Substitutions in a minibinder against a Thermococcus DUF835 protein

The target is a DUF835 domain-containing protein from an unclassified Thermococcus.

Target sequence: MKIFTLGGASGIFLCDHLEKWELFLTLLNSRKGFVISREPLSFVKRRLGSKEVPVLWLTKVEGENSVHPSRLPYLLQTLVDFMRGEDAPKVVLLDGFEYLVLENGFKPVFKFLTSLKDYALLNNTIVLLPLSKKAFDEREYAMLSKEFPRARSRE

Starting binder: VDPGRLKWLRRIERLLEELMERLRRKGASPERQERFRAALWMAYFRSDFNEEDMERMRRWVESV

Predicted starting complex, target first:
Amino acid sequence: MKIFTLGGASGIFLCDHLEKWELFLTLLNSRKGFVISREPLSFVKRRLGSKEVPVLWLTKVEGENSVHPSRLPYLLQTLVDFMRGEDAPKVVLLDGFEYLVLENGFKPVFKFLTSLKDYALLNNTIVLLPLSKKAFDEREYAMLSKEFPRARSRE
Amino acid sequence: VDPGRLKWLRRIERLLEELMERLRRKGASPERQERFRAALWMAYFRSDFNEEDMERMRRWVESV
Repeated sequence: MKIFTLGGASGIFLCDHLEKWELFLTLLNSRKGFVISREPLSFVKRRLGSKEVPVLWLTKVEGENSVHPSRLPYLLQTLVDFMRGEDAPKVVLLDGFEYLVLENGFKPVFKFLTSLKDYALLNNTIVLLPLSKKAFDEREYAMLSKEFPRARSRE
Repeated sequence: VDPGRLKWLRRIERLLEELMERLRRKGASPERQERFRAALWMAYFRSDFNEEDMERMRRWVESV
């Protein structure tokens, strides 16, 4: 199993959708966790097993544990409250990035992410951001790559 | 860490605190508080936020 080598790291890190759960669960072993999920809560809970991790379902379906993709301010506040909760290392799985971009546009979501990154850096938090490179044009992906490192080191 | 970006975020947070205090004094509902908080954040997210934008936002908050 490959694990990124950014021990003591914080901030936002890009990863592939295929590796998002492997990376998240590995980091969760020594951290408090939070999941923003594109998948329904039942699927997420099976992945988590008995682990007690807060989950919000990113969806237009109304529900107690759901959040509409247009609600970037609510997402920001929810994650910042989690980051500031305990003085402990933290990990967030922020799935549904392409869905957020579809709903809000690239620029607002990018601004949301750079804001979130600064809070993560201040609060000993790793945010995993799964994405598909081909969902973005060349300029957009260049901006993402310049601002956010990948979870896996080339070392 | 970008010190300039962090300075902007701290200014936004102070403005949000003032907005929430003003709304609370007026007995605003939780739904109204959420709408106003969201409006301020979305203005920040949707623009290349500069000093003119900050002054406009400050005046808006003061009118609450």

All structures and binding effects here come from computation rather than measurement.

1. What does L9I+F45V do to the starting binder? Predicted binding is greatly reduced, and no reliable complex emerges. L9, in binder helix 1, lies against target S115, D118 and Y119, while F45, in helix 2, nestles among target L72, P73, P108, K111 and F112. The β-branched replacements may fit these surfaces poorly.

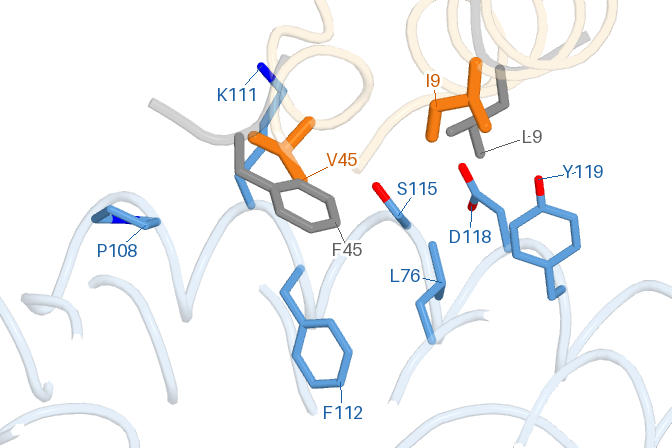
L9I+F45V is overlaid on the starting pose near target F112 and Y119, with old side chains gray, new ones orange and target residues blue. Throughout, dashed lines are the polar contacts of just the one model drawn; the description keeps to bonds found in a majority of the models.

2. How does F45I+R46E fare? It is predicted to bind far more weakly, with no dependable pose. Isoleucine lacks the broad ring of F45, and glutamate replaces an arginine resting on target P108. Either could be responsible.

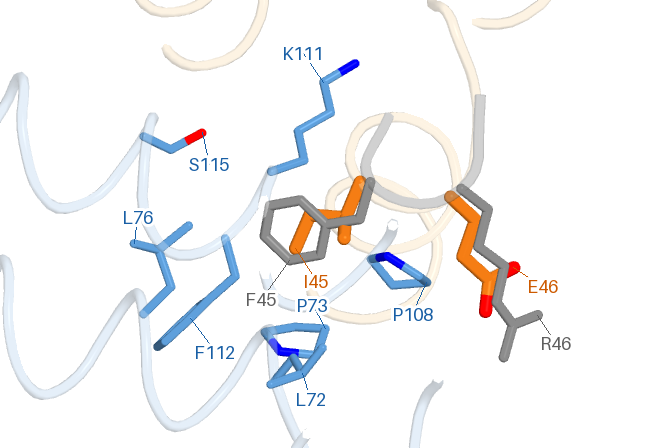
F45I+R46E is shown with target L72, P108 and F112.

3. What follows from L9Y+Y44E? Predicted binding falls sharply, leaving the pose uncertain. Y44, in helix 2, touches target K111 and hydrogen-bonds to it through the backbone. Glutamate might suit a lysine's charge but sacrifices aromatic packing, and tyrosine may crowd position 9.

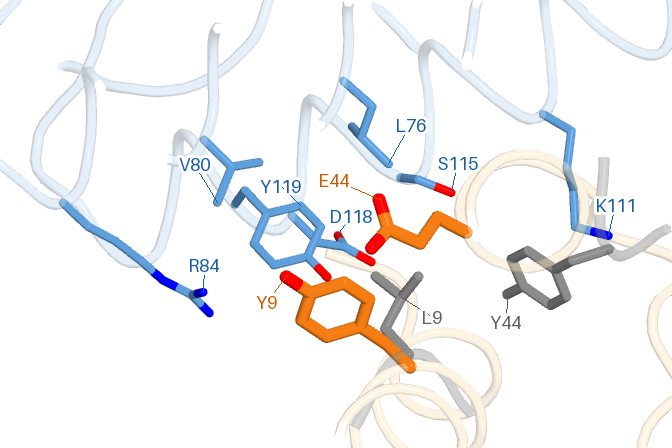
L9Y+Y44E is overlaid on the starting pose near target K111, D118 and Y119.

4. What happens with Y44E+F45W? Predicted binding is much reduced, and the complex cannot be modelled with confidence. Neighboring rings that both touch target K111 change together, so their effects cannot be separated.

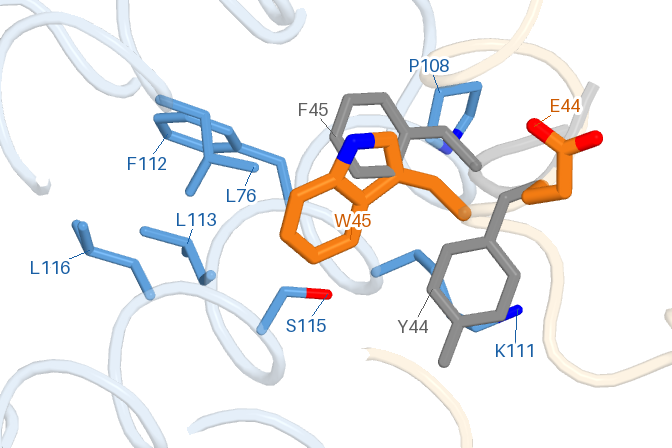
Y44E+F45W is overlaid on the starting pose near target K111 and F112.

5. How does E34L+F45I compare with the starting binder? It is predicted to bind much more weakly and has no convincing pose. Leucine cannot keep the salt bridge from E34, in helix 2, to target R71, and isoleucine probably covers less of the hydrophobic patch around F45.

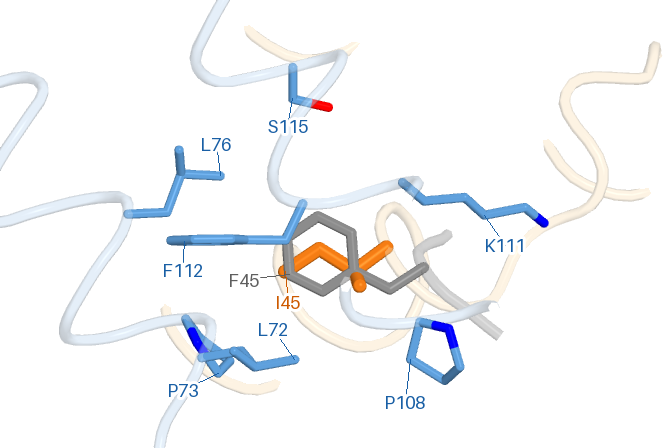
F45I is shown with target L72, P73 and F112.

6. What is the effect of E18R+A38S? Predicted binding is improved, and this variant becomes the current lead. Position 18, in helix 1, has no lasting target contact in either form, and S38, in helix 2, sits against target P73 as alanine did. These contacts do not explain the gain.

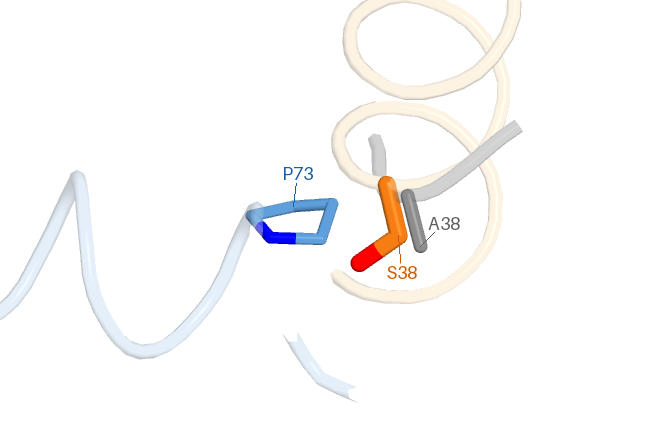
A38S is shown beside target P73.

7. What does R5D+S38V do to the current lead? Predicted binding drops steeply. R5, in helix 1, touches target T114 and forms salt bridges with target D118 and E147, although it lies near the like-charged target K117. Aspartate only grazes D118 and may be repelled by these acids. V38 still meets target P73, while binder V1 loses target L121.

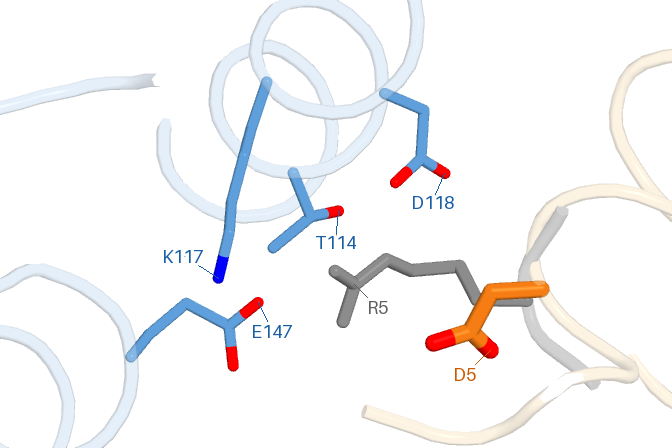
R5D is shown with target T114, K117, D118 and E147.

8. How does R5Q+F49D perform? It is predicted to bind far more tightly and becomes the current lead. The binder's loop residue F49 hardly reaches target K111, whereas D49 forms a salt bridge with it. Nearby, binder R46 and S47 gain hydrogen bonds to target K107 and K111, respectively. Q5 makes only glancing contacts, giving up arginine's salt bridges but also its like-charge approach to target K117. Better charge matching around the lysines is a plausible reason, though neither substitution is tested alone.

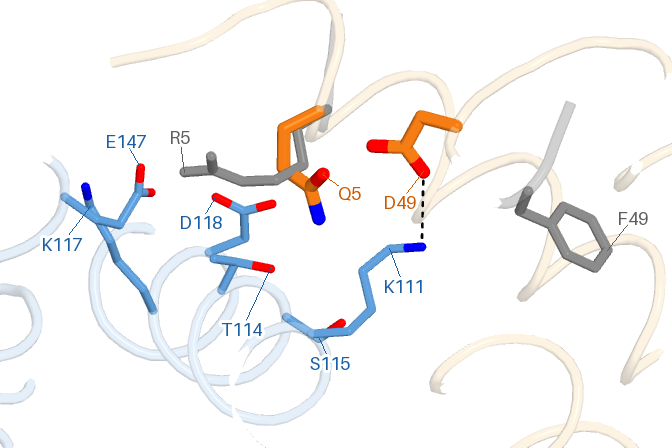
R5Q+F49D is shown with target K111, K117, D118 and E147.

9. What comes of F45W+D49N? Predicted binding is essentially unchanged, and the current lead stays. W45 keeps the phenylalanine's contacts, which now include target L76, and adds a hydrogen bond to target S115. N49 hydrogen-bonds to target K111 in place of the salt bridge. The changes may offset each other, or both may matter little.

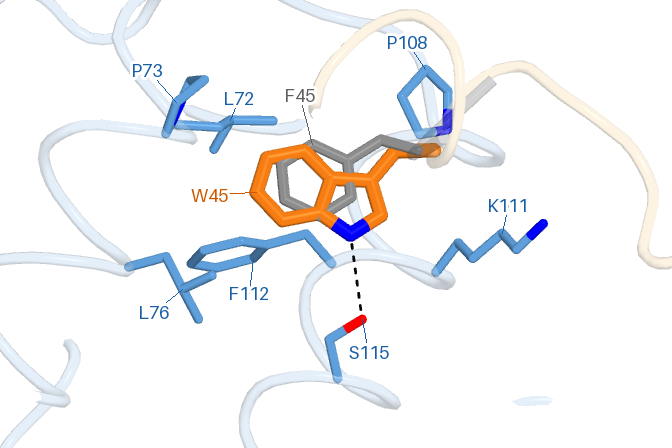
F45W is shown with target L76, F112 and S115.

10. What about L9K+S38E? Predicted binding is greatly reduced, despite new salt bridges from K9 to target D118 and from E38 to target R71. Binder residues 9 and 13 both stop packing against target Y119, and F45 loses target L76. The charge pairs apparently cannot make up for the lost packing.

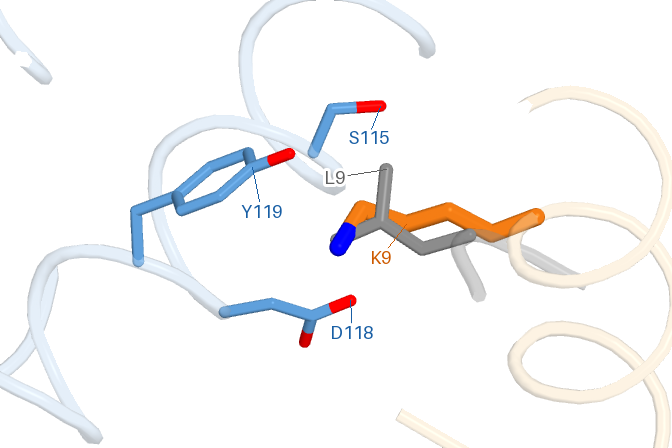
L9K is shown with target S115, D118 and Y119.

11. How does F45W+D49Y turn out? This variant is predicted to bind more weakly. W45 again hydrogen-bonds to target S115. Y49 trades the salt bridge for packing on target K111 and a hydrogen bond to target T114, while binder Y44 loses its packing on K111. Only position 49 differs from variant 9, so tyrosine suits it less well than asparagine, perhaps by crowding the lysine.

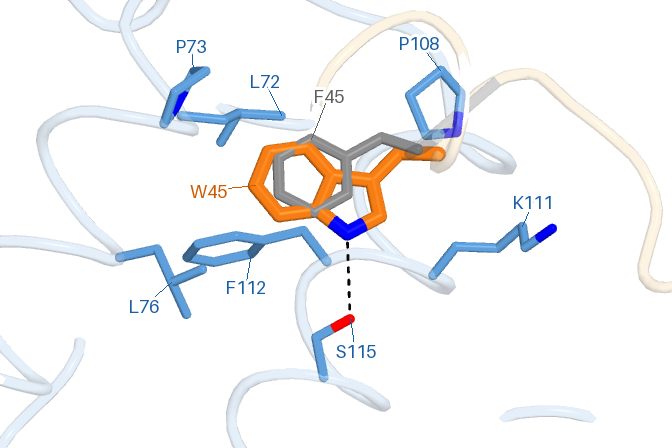
F45W is shown with target P108, K111 and S115.

12. What results from G4E+R37W? Predicted binding is improved, making this the current lead. R37, in helix 2, hydrogen-bonds to target Q77, whereas W37 spreads across target P73, Y74 and Q77. Binder E34 regains its salt bridge to target R71. The broader packing could explain the gain, although E4, which has no persistent target contact, might help by stabilizing helix 1.

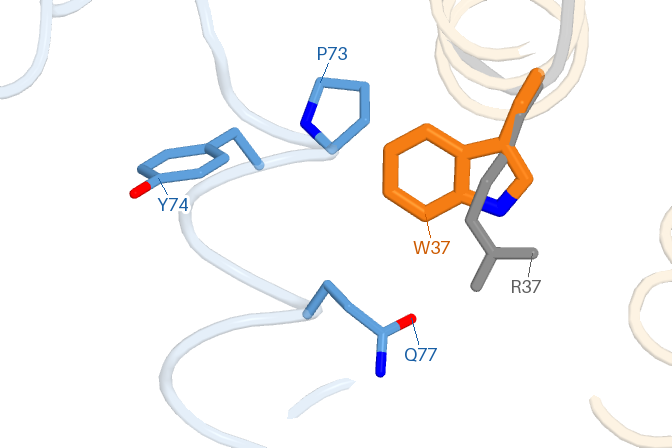
R37W is shown with target P73, Y74 and Q77.

13. What does L9N+S47N do? Predicted binding is far weaker. N9 hydrogen-bonds to target S115 and D118 but gives up leucine's contact with target Y119. In the binder's loop, N47 keeps the backbone hydrogen bond to target K111 but loses the one from serine's side chain. As with K9, polar contacts seem a poor exchange for hydrophobic packing.

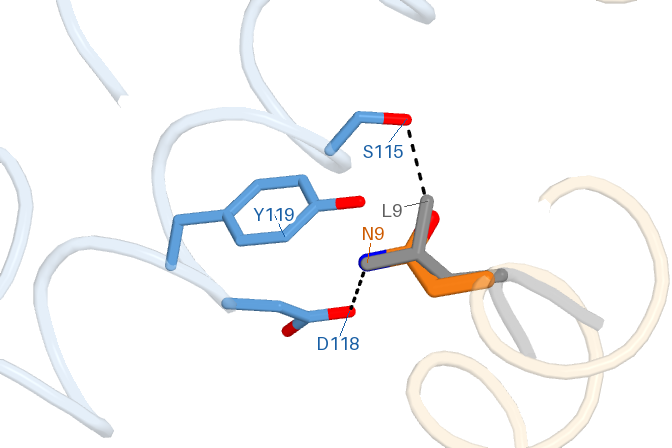
L9N is shown with target S115, D118 and Y119.

14. Where does Q5L+F45W leave the binder? Its predicted binding is reduced. L5, like Q5, only brushes target D118 and E147, and W45 keeps the ring contacts while bonding to target S115. Binder S47 loses a hydrogen bond to target K111. Leucine may be ill suited to these acidic surroundings, but its effect is not isolated.

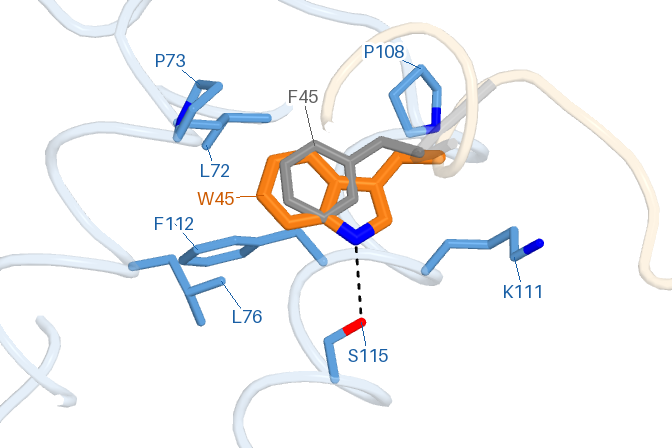
F45W is shown with target L72, F112 and S115.

15. How does Q5E+F45E behave? It is predicted to bind far more weakly, and no trustworthy pose is found. Glutamate at 45 would put a charge against target L72, L76 and F112, while glutamate at 5 would approach the acidic target D118 and E147. Both are probably unfavorable.

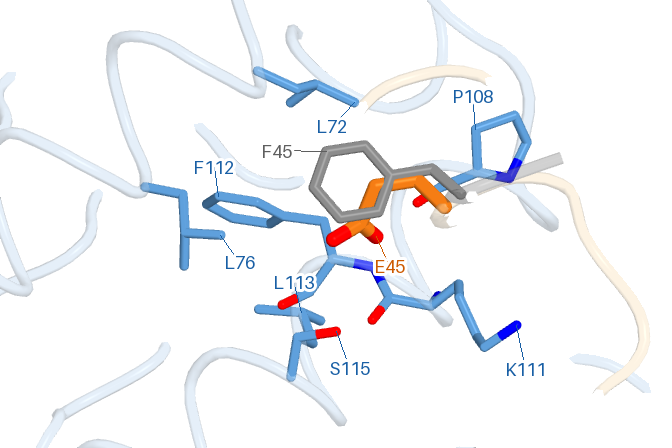
F45E is overlaid on the current lead's pose near target L72, L76 and F112.

16. What is the outcome of F45K+R56A? Predicted binding falls heavily, with no settled pose. R56, in binder helix 3, has no regular target contact, so the likelier cause is a charged lysine on the hydrophobic patch, close to target K111. An effect on the binder's fold remains possible.

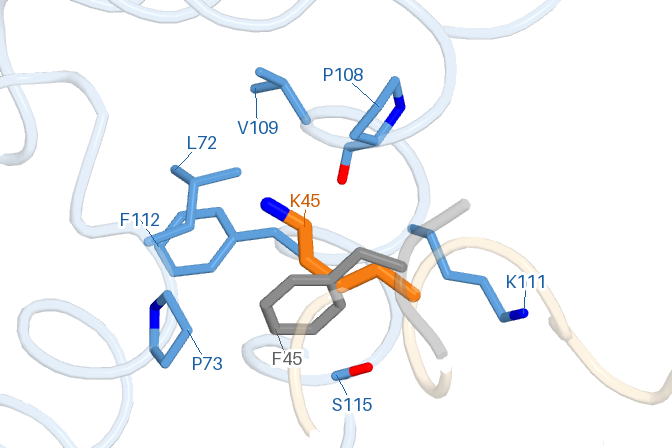
F45K is overlaid on the current lead's pose near target P108, K111 and F112.

17. What happens with W37A+F45M? Predicted binding is reduced. A37 loses tryptophan's contacts with target P73, Y74 and Q77. M45 still reaches target L72, L76, P108 and F112 but misses P73 and K111. A flexible hydrophobic chain seems able to hold the pose, though the pair covers less of the target.

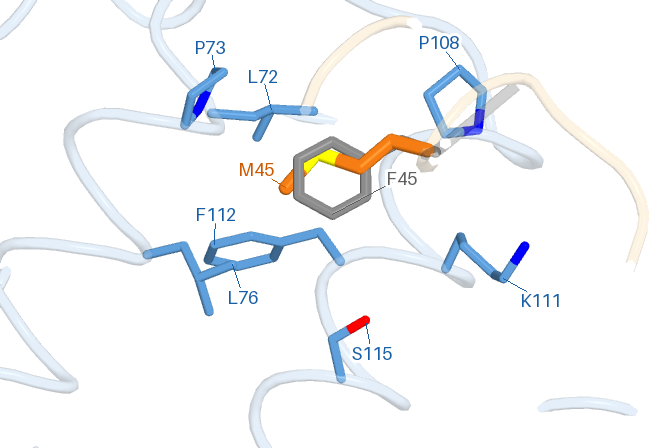
F45M is shown with target L72, L76, P108 and F112.

The best design overall is variant 12, carrying G4E+R5Q+E18R+R37W+A38S+F49D. It is predicted to bind far more tightly than the starting binder, with a confidently modelled interface.

Final binder: VDPEQLKWLRRIERLLERLMERLRRKGASPERQERFWSALWMAYFRSDDNEEDMERMRRWVESV

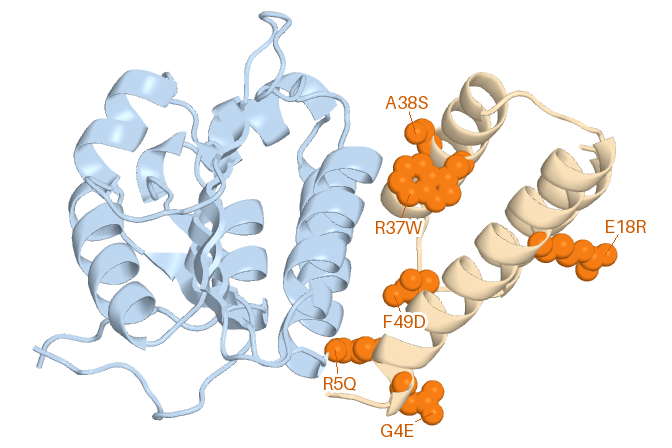
The final complex shows the target in pale blue and the binder in pale orange, with side chains that differ from the start as orange spheres.

The predictions favor a binder with an aromatic ring at position 45, set among target L72, P73, L76, P108 and F112. Phenylalanine serves well, and tryptophan can be accommodated without a demonstrated benefit. Binder W37, S38, W41 and M42 extend this packing around target P73, while L9 and E13 meet target Y119. At the edges, the favored designs pair acids with the target's basic residues: E34 with R71, D48 with K107 and D49 with K111. Binder Y44 and S47 also hold K111, and position 5 does well with a neutral, polar glutamine.

Because substitutions come in pairs, most individual preferences are inferences. With that limit, the predictions argue against charged or β-branched residues at 45, replacing L9 or Y44, an acid at 5, tyrosine at 49, and giving up hydrophobic packing for extra salt bridges or hydrogen bonds.